# A minibinder for a DUF968 domain-containing protein

The target is a DUF968 domain-containing protein from Rhodobacterales, or possibly one domain of it. Its site combines hydrophobic side chains, glutamates on helices and a lysine-bearing loop.

Target sequence: MDGNGMNARLGNLAGKPSLGLKQPKAKARPDYLDAVRQMPCIICEEWGLVQASRTEAHHVFHGRFSQRKTPDEMAVPLCLDHHEGNGPDKTKIAIHLAKTEWREVYGNDFDYTPRIQDRLRHLLEK

Starting minibinder, 67 residues: SREEREREFERMAKEAVELAKGKDYKEPFRKLLEKLLKAGLTVSSKRAIRMMVRAVRRIKEAARAAQ

This is the structural model for those sequences.
Amino acid sequence: MDGNGMNARLGNLAGKPSLGLKQPKAKARPDYLDAVRQMPCIICEEWGLVQASRTEAHHVFHGRFSQRKTPDEMAVPLCLDHHEGNGPDKTKIAIHLAKTEWREVYGNDFDYTPRIQDRLRHLLEK
Amino acid sequence: SREEREREFERMAKEAVELAKGKDYKEPFRKLLEKLLKAGLTVSSKRAIRMMVRAVRRIKEAARAAQ
Repeated sequence: MDGNGMNARLGNLAGKPSLGLKQPKAKARPDYLDAVRQMPCIICEEWGLVQASRTEAHHVFHGRFSQRKTPDEMAVPLCLDHHEGNGPDKTKIAIHLAKTEWREVYGNDFDYTPRIQDRLRHLLEK
Repeated sequence: SREEREREFERMAKEAVELAKGKDYKEPFRKLLEKLLKAGLTVSSKRAIRMMVRAVRRIKEAARAAQ
């Protein structure tokens, strides 16, 4: 099983090993980020909310990558309101403004990654 | 007024807590979020965010405790 062949549940991200110390930077995937930007906000979708702003690609916060951005292939779609807080809907919490609260209310952002990867598997399977 | 909107939010949160007893917490919380939007209530301040966090904690606790 290679590191890119599995869109496993909340387990191994893209089949990569447990990411040893000082992981090298992952290859940039602007095509993946573009695809993420075309998807509905995963929080609006999960919680049945009306999406009021465009989708951005959010690089999830993950303890294994606390020193740098997570790979592009881990990104999840978040509208402006759930991502940066610069959108029109003030009933939503932005993860960049209140990460702990966001996670408490909506769940861990990185737990949404497998669902997105499954939907975009055509970009991850070679 | 702000105080009136906050009392309305607390009322709706209390209803969601009752609905969550013995059930999965997600659906009652989803309904609370729908009611916030329908009522035009905002959760844009630190205070409002704390209110929402407190509400979801209570809903989760009610869902677990009633099992």

The binder's second helix lies against target Trp47 and Leu49, the following loop meets target Lys90 and Thr91, and the third helix covers target Glu101, Glu104 and Val105. All structures and binding effects here are computed, not measured. Each step makes a substitution in the template, the best design so far.

## The second and third helices

Step 1. What happens on changing the binder's arginine 30 to histidine?

Result: Predicted binding is reduced. Arg30, in the second helix, rests against target Trp47 and Gly48. Histidine keeps both contacts and hydrogen-bonds to their backbone. Elsewhere, binder Phe29 gains contact with target Tyr106, while binder Met52 loses target Val105. These changes do not clearly explain the decline.

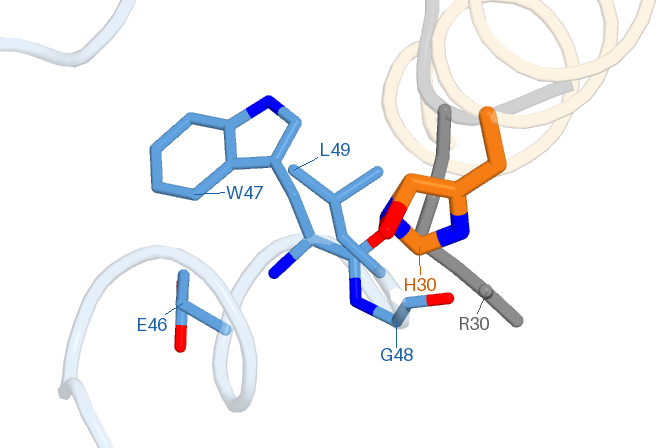
Arginine 30 to histidine, with the old side chain gray, the new one orange, and target Glu46, Trp47, Gly48 and Leu49 blue. Dashes in these pictures mark polar contacts in a single prediction; a bond that most other predictions lack is treated as absent in the text.

Step 2. How does the third helix respond to changing valine 53 to phenylalanine?

Result: Predicted affinity falls sharply. Val53 fits against target Glu101 and Glu104, whereas the variant cannot be placed reliably on the target. The ring may need more room than this spot offers.

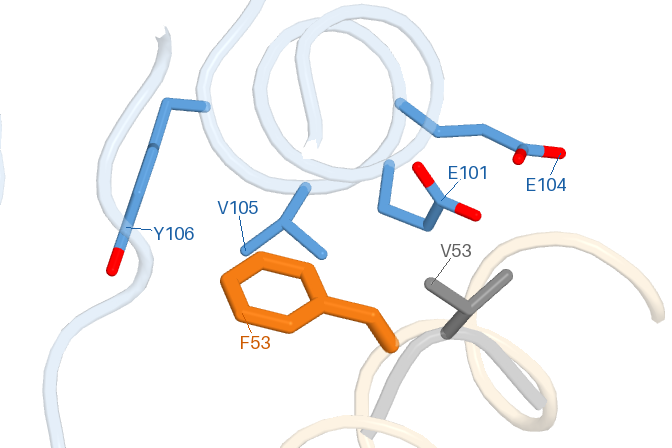
Valine 53 to phenylalanine, overlaid on the template's pose, with target Glu101, Glu104, Val105 and Tyr106.

Step 3. What follows from changing phenylalanine 29 to tryptophan in the second helix?

Result: The predicted effect is strongly negative. Phe29 touches target Trp47 and Val105, and with tryptophan no dependable binding arrangement emerges. The larger double ring plausibly fits poorly between them.

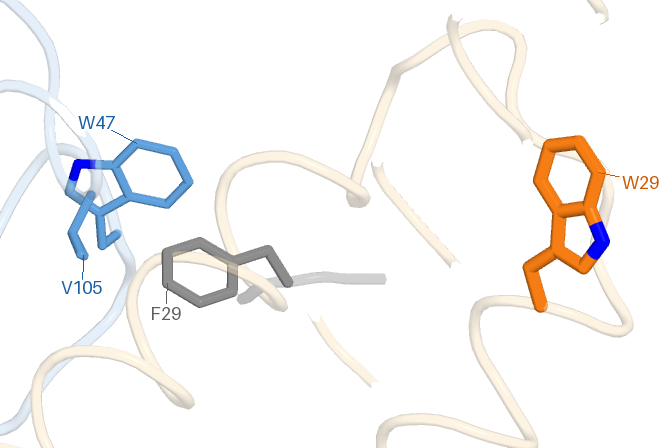
Phenylalanine 29 to tryptophan, overlaid on the template's pose, with target Trp47 and Val105.

Step 4. What about changing the binder's valine 53 to histidine?

Result: This is expected to hurt badly. Valine's packing against target Glu101 and Glu104 gives way to an uncertain placement. Histidine is more polar than phenylalanine, so their shared bulk seems the likelier problem.

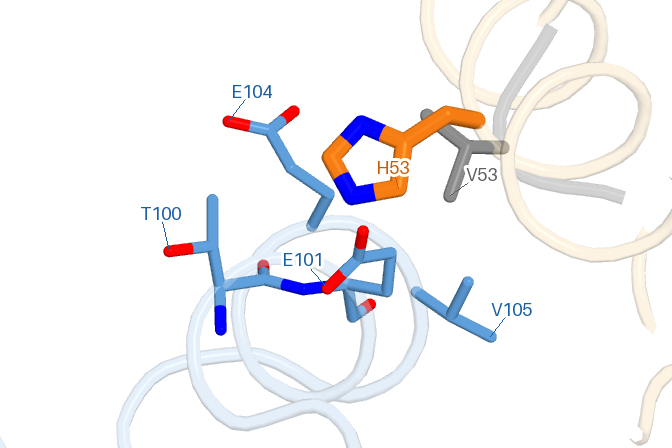
Valine 53 to histidine, with target Thr100, Glu101, Glu104 and Val105.

Step 5. What does changing leucine 36 to histidine do in the second helix?

Result: Predicted binding is greatly reduced. Leu36 only grazes target Thr91, yet the variant has no well-defined position on the target. Direct contacts explain little; perhaps leucine supports the binder's own hydrophobic packing.

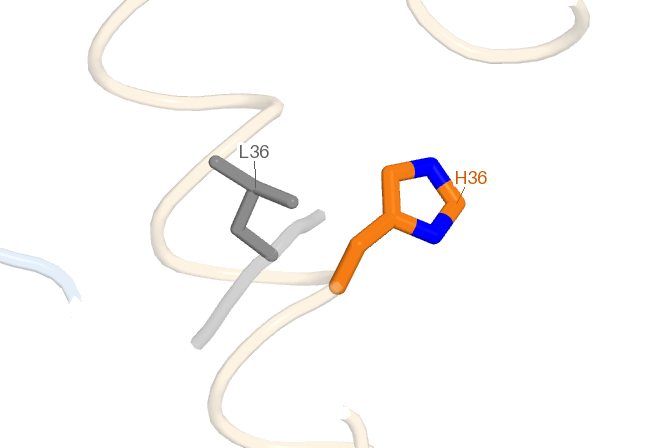
Leucine 36 to histidine, overlaid on the template's pose, with no target residue near enough to draw.

Step 6. Next door, what is the effect of changing leucine 37 to tyrosine?

Result: The substitution is predicted to weaken binding severely. Leu37 makes only glancing contact with target Asp89, and the tyrosine variant yields no trustworthy complex. A long aromatic side chain might crowd that target loop.

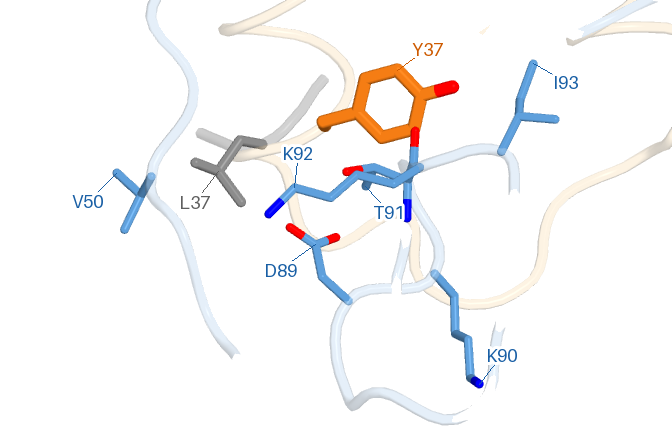
Leucine 37 to tyrosine, overlaid on the template's pose, with target Val50 and Asp89 through Ile93.

Step 7. How does the binder fare on changing tyrosine 25 to arginine?

Result: Predicted affinity falls steeply. Tyr25, in the second helix, lies against target Trp47; with arginine, the binding geometry is unresolved. A flexible, charged chain is probably a poor replacement for an aromatic face here.

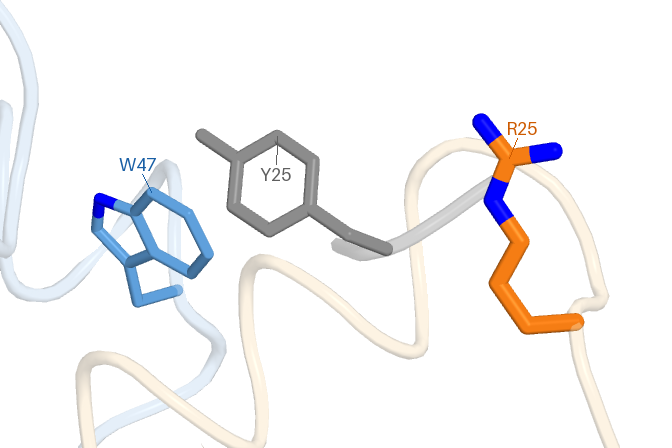
Tyrosine 25 to arginine, overlaid on the template's pose, with target Trp47.

Step 8. What comes of changing the binder's arginine 30 to glutamine?

Result: Predicted binding is essentially unchanged, and the starting design remains the template. Arginine's packing on target Trp47 and Gly48 becomes a light brush against these residues and Leu49, suggesting that it is dispensable. Binder Phe29 and Met52 change contacts as in step 1, so those shifts alone are unlikely to explain histidine's penalty.

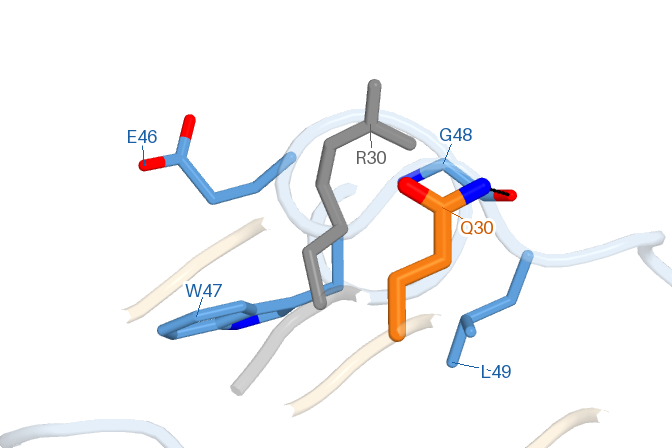
Arginine 30 to glutamine, with target Glu46, Trp47, Gly48 and Leu49.

## The connecting loop and the third helix

Step 9. In the binder's loop, what happens on changing valine 43 to threonine?

Result: The predicted effect is about neutral, so valine stays. Both residues touch target Thr91 and share a main-chain hydrogen bond with target Lys90. Threonine adds hydrogen bonds to the backbone of target Lys90 and Lys92, while binder Met52 loses target Val105. The new bonds may merely repay the cost of stripping water from the hydroxyl.

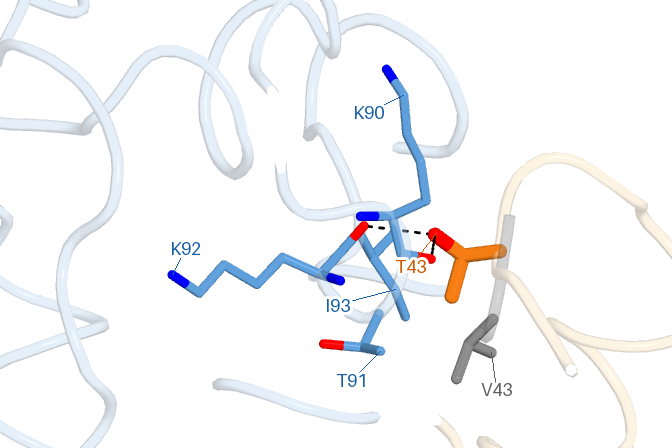
Valine 43 to threonine, with target Lys90, Thr91, Lys92 and Ile93.

Step 10. What does changing the neighboring serine 44 to arginine do?

Result: Predicted binding is improved, and Arg44 enters the template. Serine scarcely reaches target Lys90, whereas arginine lies against it. This brings positive charges close together, but the added packing apparently outweighs their repulsion.

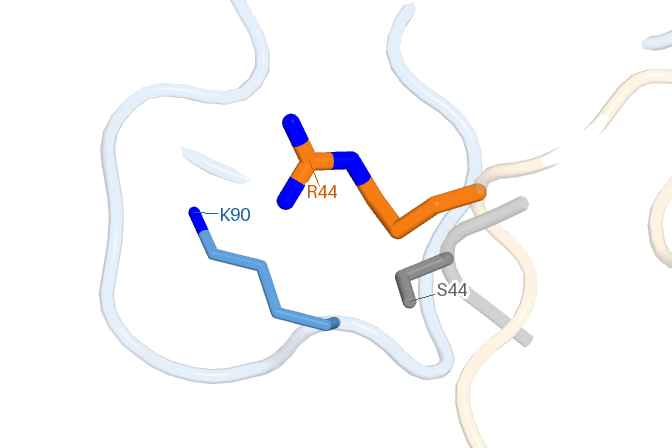
Serine 44 to arginine, with target Lys90.

Step 11. With Arg44 in the binder, what follows from changing valine 53 to histidine?

Result: The predicted effect is again strongly negative. Valine sits against target Glu101 and Glu104, while histidine leaves the binder's placement in doubt. The loop substitution does not appear to make a ring acceptable here.

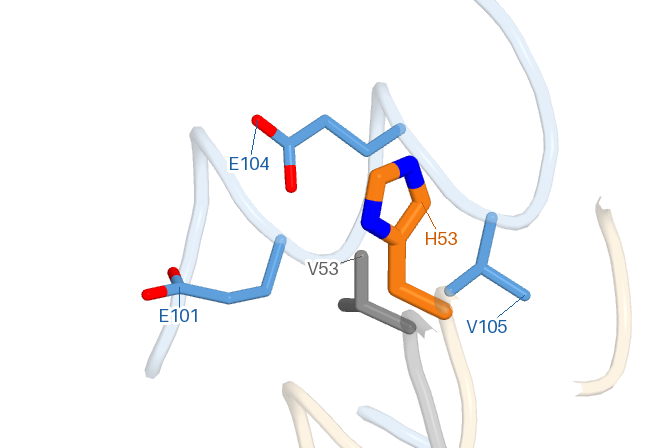
Valine 53 to histidine, with target Glu101, Glu104 and Val105.

Step 12. Back in the loop, what about changing arginine 44 to leucine?

Result: Predicted affinity falls a long way. Leucine removes the like charge beside target Lys90, but no reliable interface replaces the one with arginine's packing. Since serine and arginine are both accommodated, this position may prefer polar side chains.

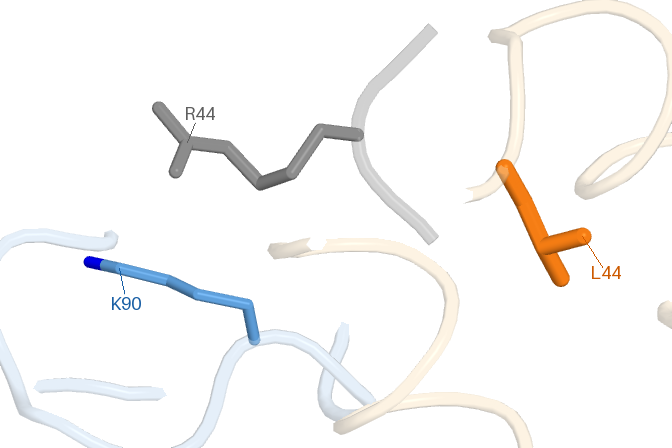
Arginine 44 to leucine, overlaid on the template's pose, with target Lys90.

## The second helix and the loop before it

Step 13. How does the binder respond to changing phenylalanine 29 to tyrosine?

Result: Predicted affinity rises greatly, and Tyr29 joins Arg44 in the template. The ring keeps its contacts with target Trp47 and Val105, adds Leu49 and Tyr106, and the new hydroxyl hydrogen-bonds to Tyr106. Binder Lys26 also gains a hydrogen bond to the backbone of target Glu46, and binder Ile49 meets target Ala98. Tyrosine seems to supply a well-placed polar group without tryptophan's width.

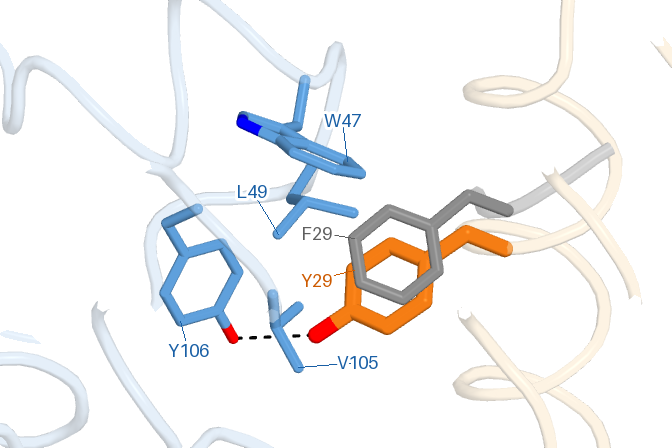
Phenylalanine 29 to tyrosine, with target Trp47, Leu49, Val105 and Tyr106.

Step 14. One helical turn earlier, what comes of changing tyrosine 25 to alanine?

Result: This is expected to hurt severely. The ring that leans on target Trp47 is gone, and the modelled complex becomes unreliable. Together with step 7, this suggests that aromatic packing matters here.

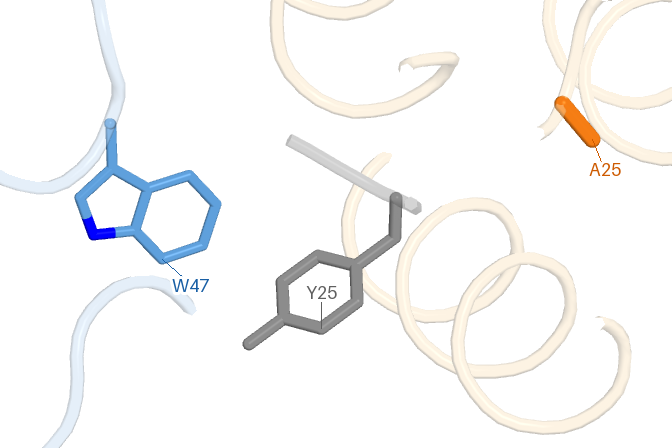
Tyrosine 25 to alanine, overlaid on the template's pose, with target Trp47.

Step 15. In the loop before this helix, what does changing lysine 23 to glycine do?

Result: The substitution is predicted to strengthen binding, and Gly23 is carried forward. Neither residue touches the target consistently, so contacts do not explain the gain. Glycine allows unusual backbone angles and might ease the turn into the helix.

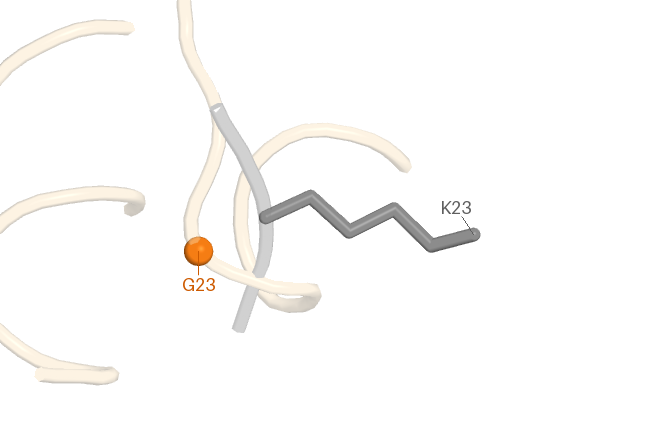
Lysine 23 to glycine, with no target residue near enough to draw.

Step 16. What is the effect of changing the binder's arginine 30 to glutamate?

Result: Predicted binding is about the same, so arginine stays. In this template Arg30 contacts target Gly48 and Leu49. Glutamate keeps only Leu49, and binder Lys60 loses its hydrogen bond to the backbone of target Glu104. Charge at position 30 seems to matter little.

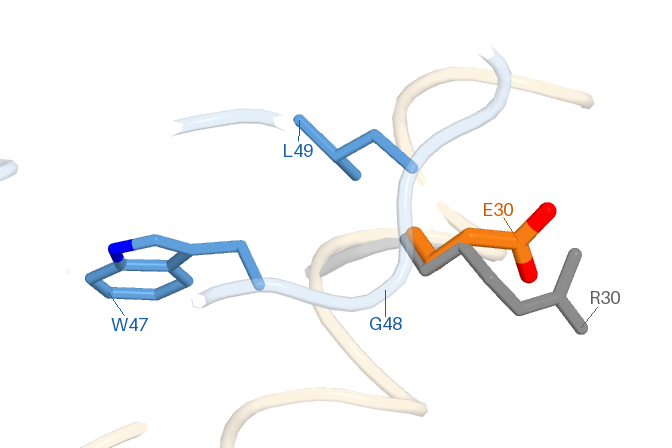
Arginine 30 to glutamate, with target Trp47, Gly48 and Leu49.

## The whole interface

The best design combines lysine 23 to glycine, phenylalanine 29 to tyrosine and serine 44 to arginine. Its predicted binding is greatly improved over the start, and its interface is modelled with confidence.

Final sequence: SREEREREFERMAKEAVELAKGGDYKEPYRKLLEKLLKAGLTVRSKRAIRMMVRAVRRIKEAARAAQ

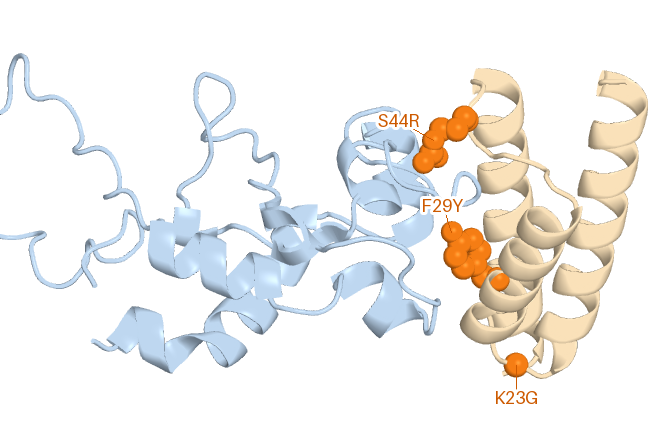
The final complex, with the target pale blue, the binder pale orange and side chains that differ from the start as orange spheres.

The predictions favor aromatic binder residues against target Trp47: Tyr25, and Tyr29, which also hydrogen-bonds to target Tyr106. In the binder's loops, they favor glycine at 23, valine or threonine at 43 for backbone pairing with target Lys90, and a long, polar arginine at 44. Compact binder Val53 suits the surface at target Glu101 and Glu104. Salt bridges from binder Lys26 to target Glu46 and from binder Arg57 to target Glu104 persist, though no step tests them.

The predictions also favor keeping binder Leu36 and Leu37, while position 30 accepts arginine, glutamine or glutamate. In the binder, they argue against removing the ring at 25, enlarging it to tryptophan at 29, or placing histidine at 30 or 36, tyrosine at 37, leucine at 44 or a bulky ring at 53.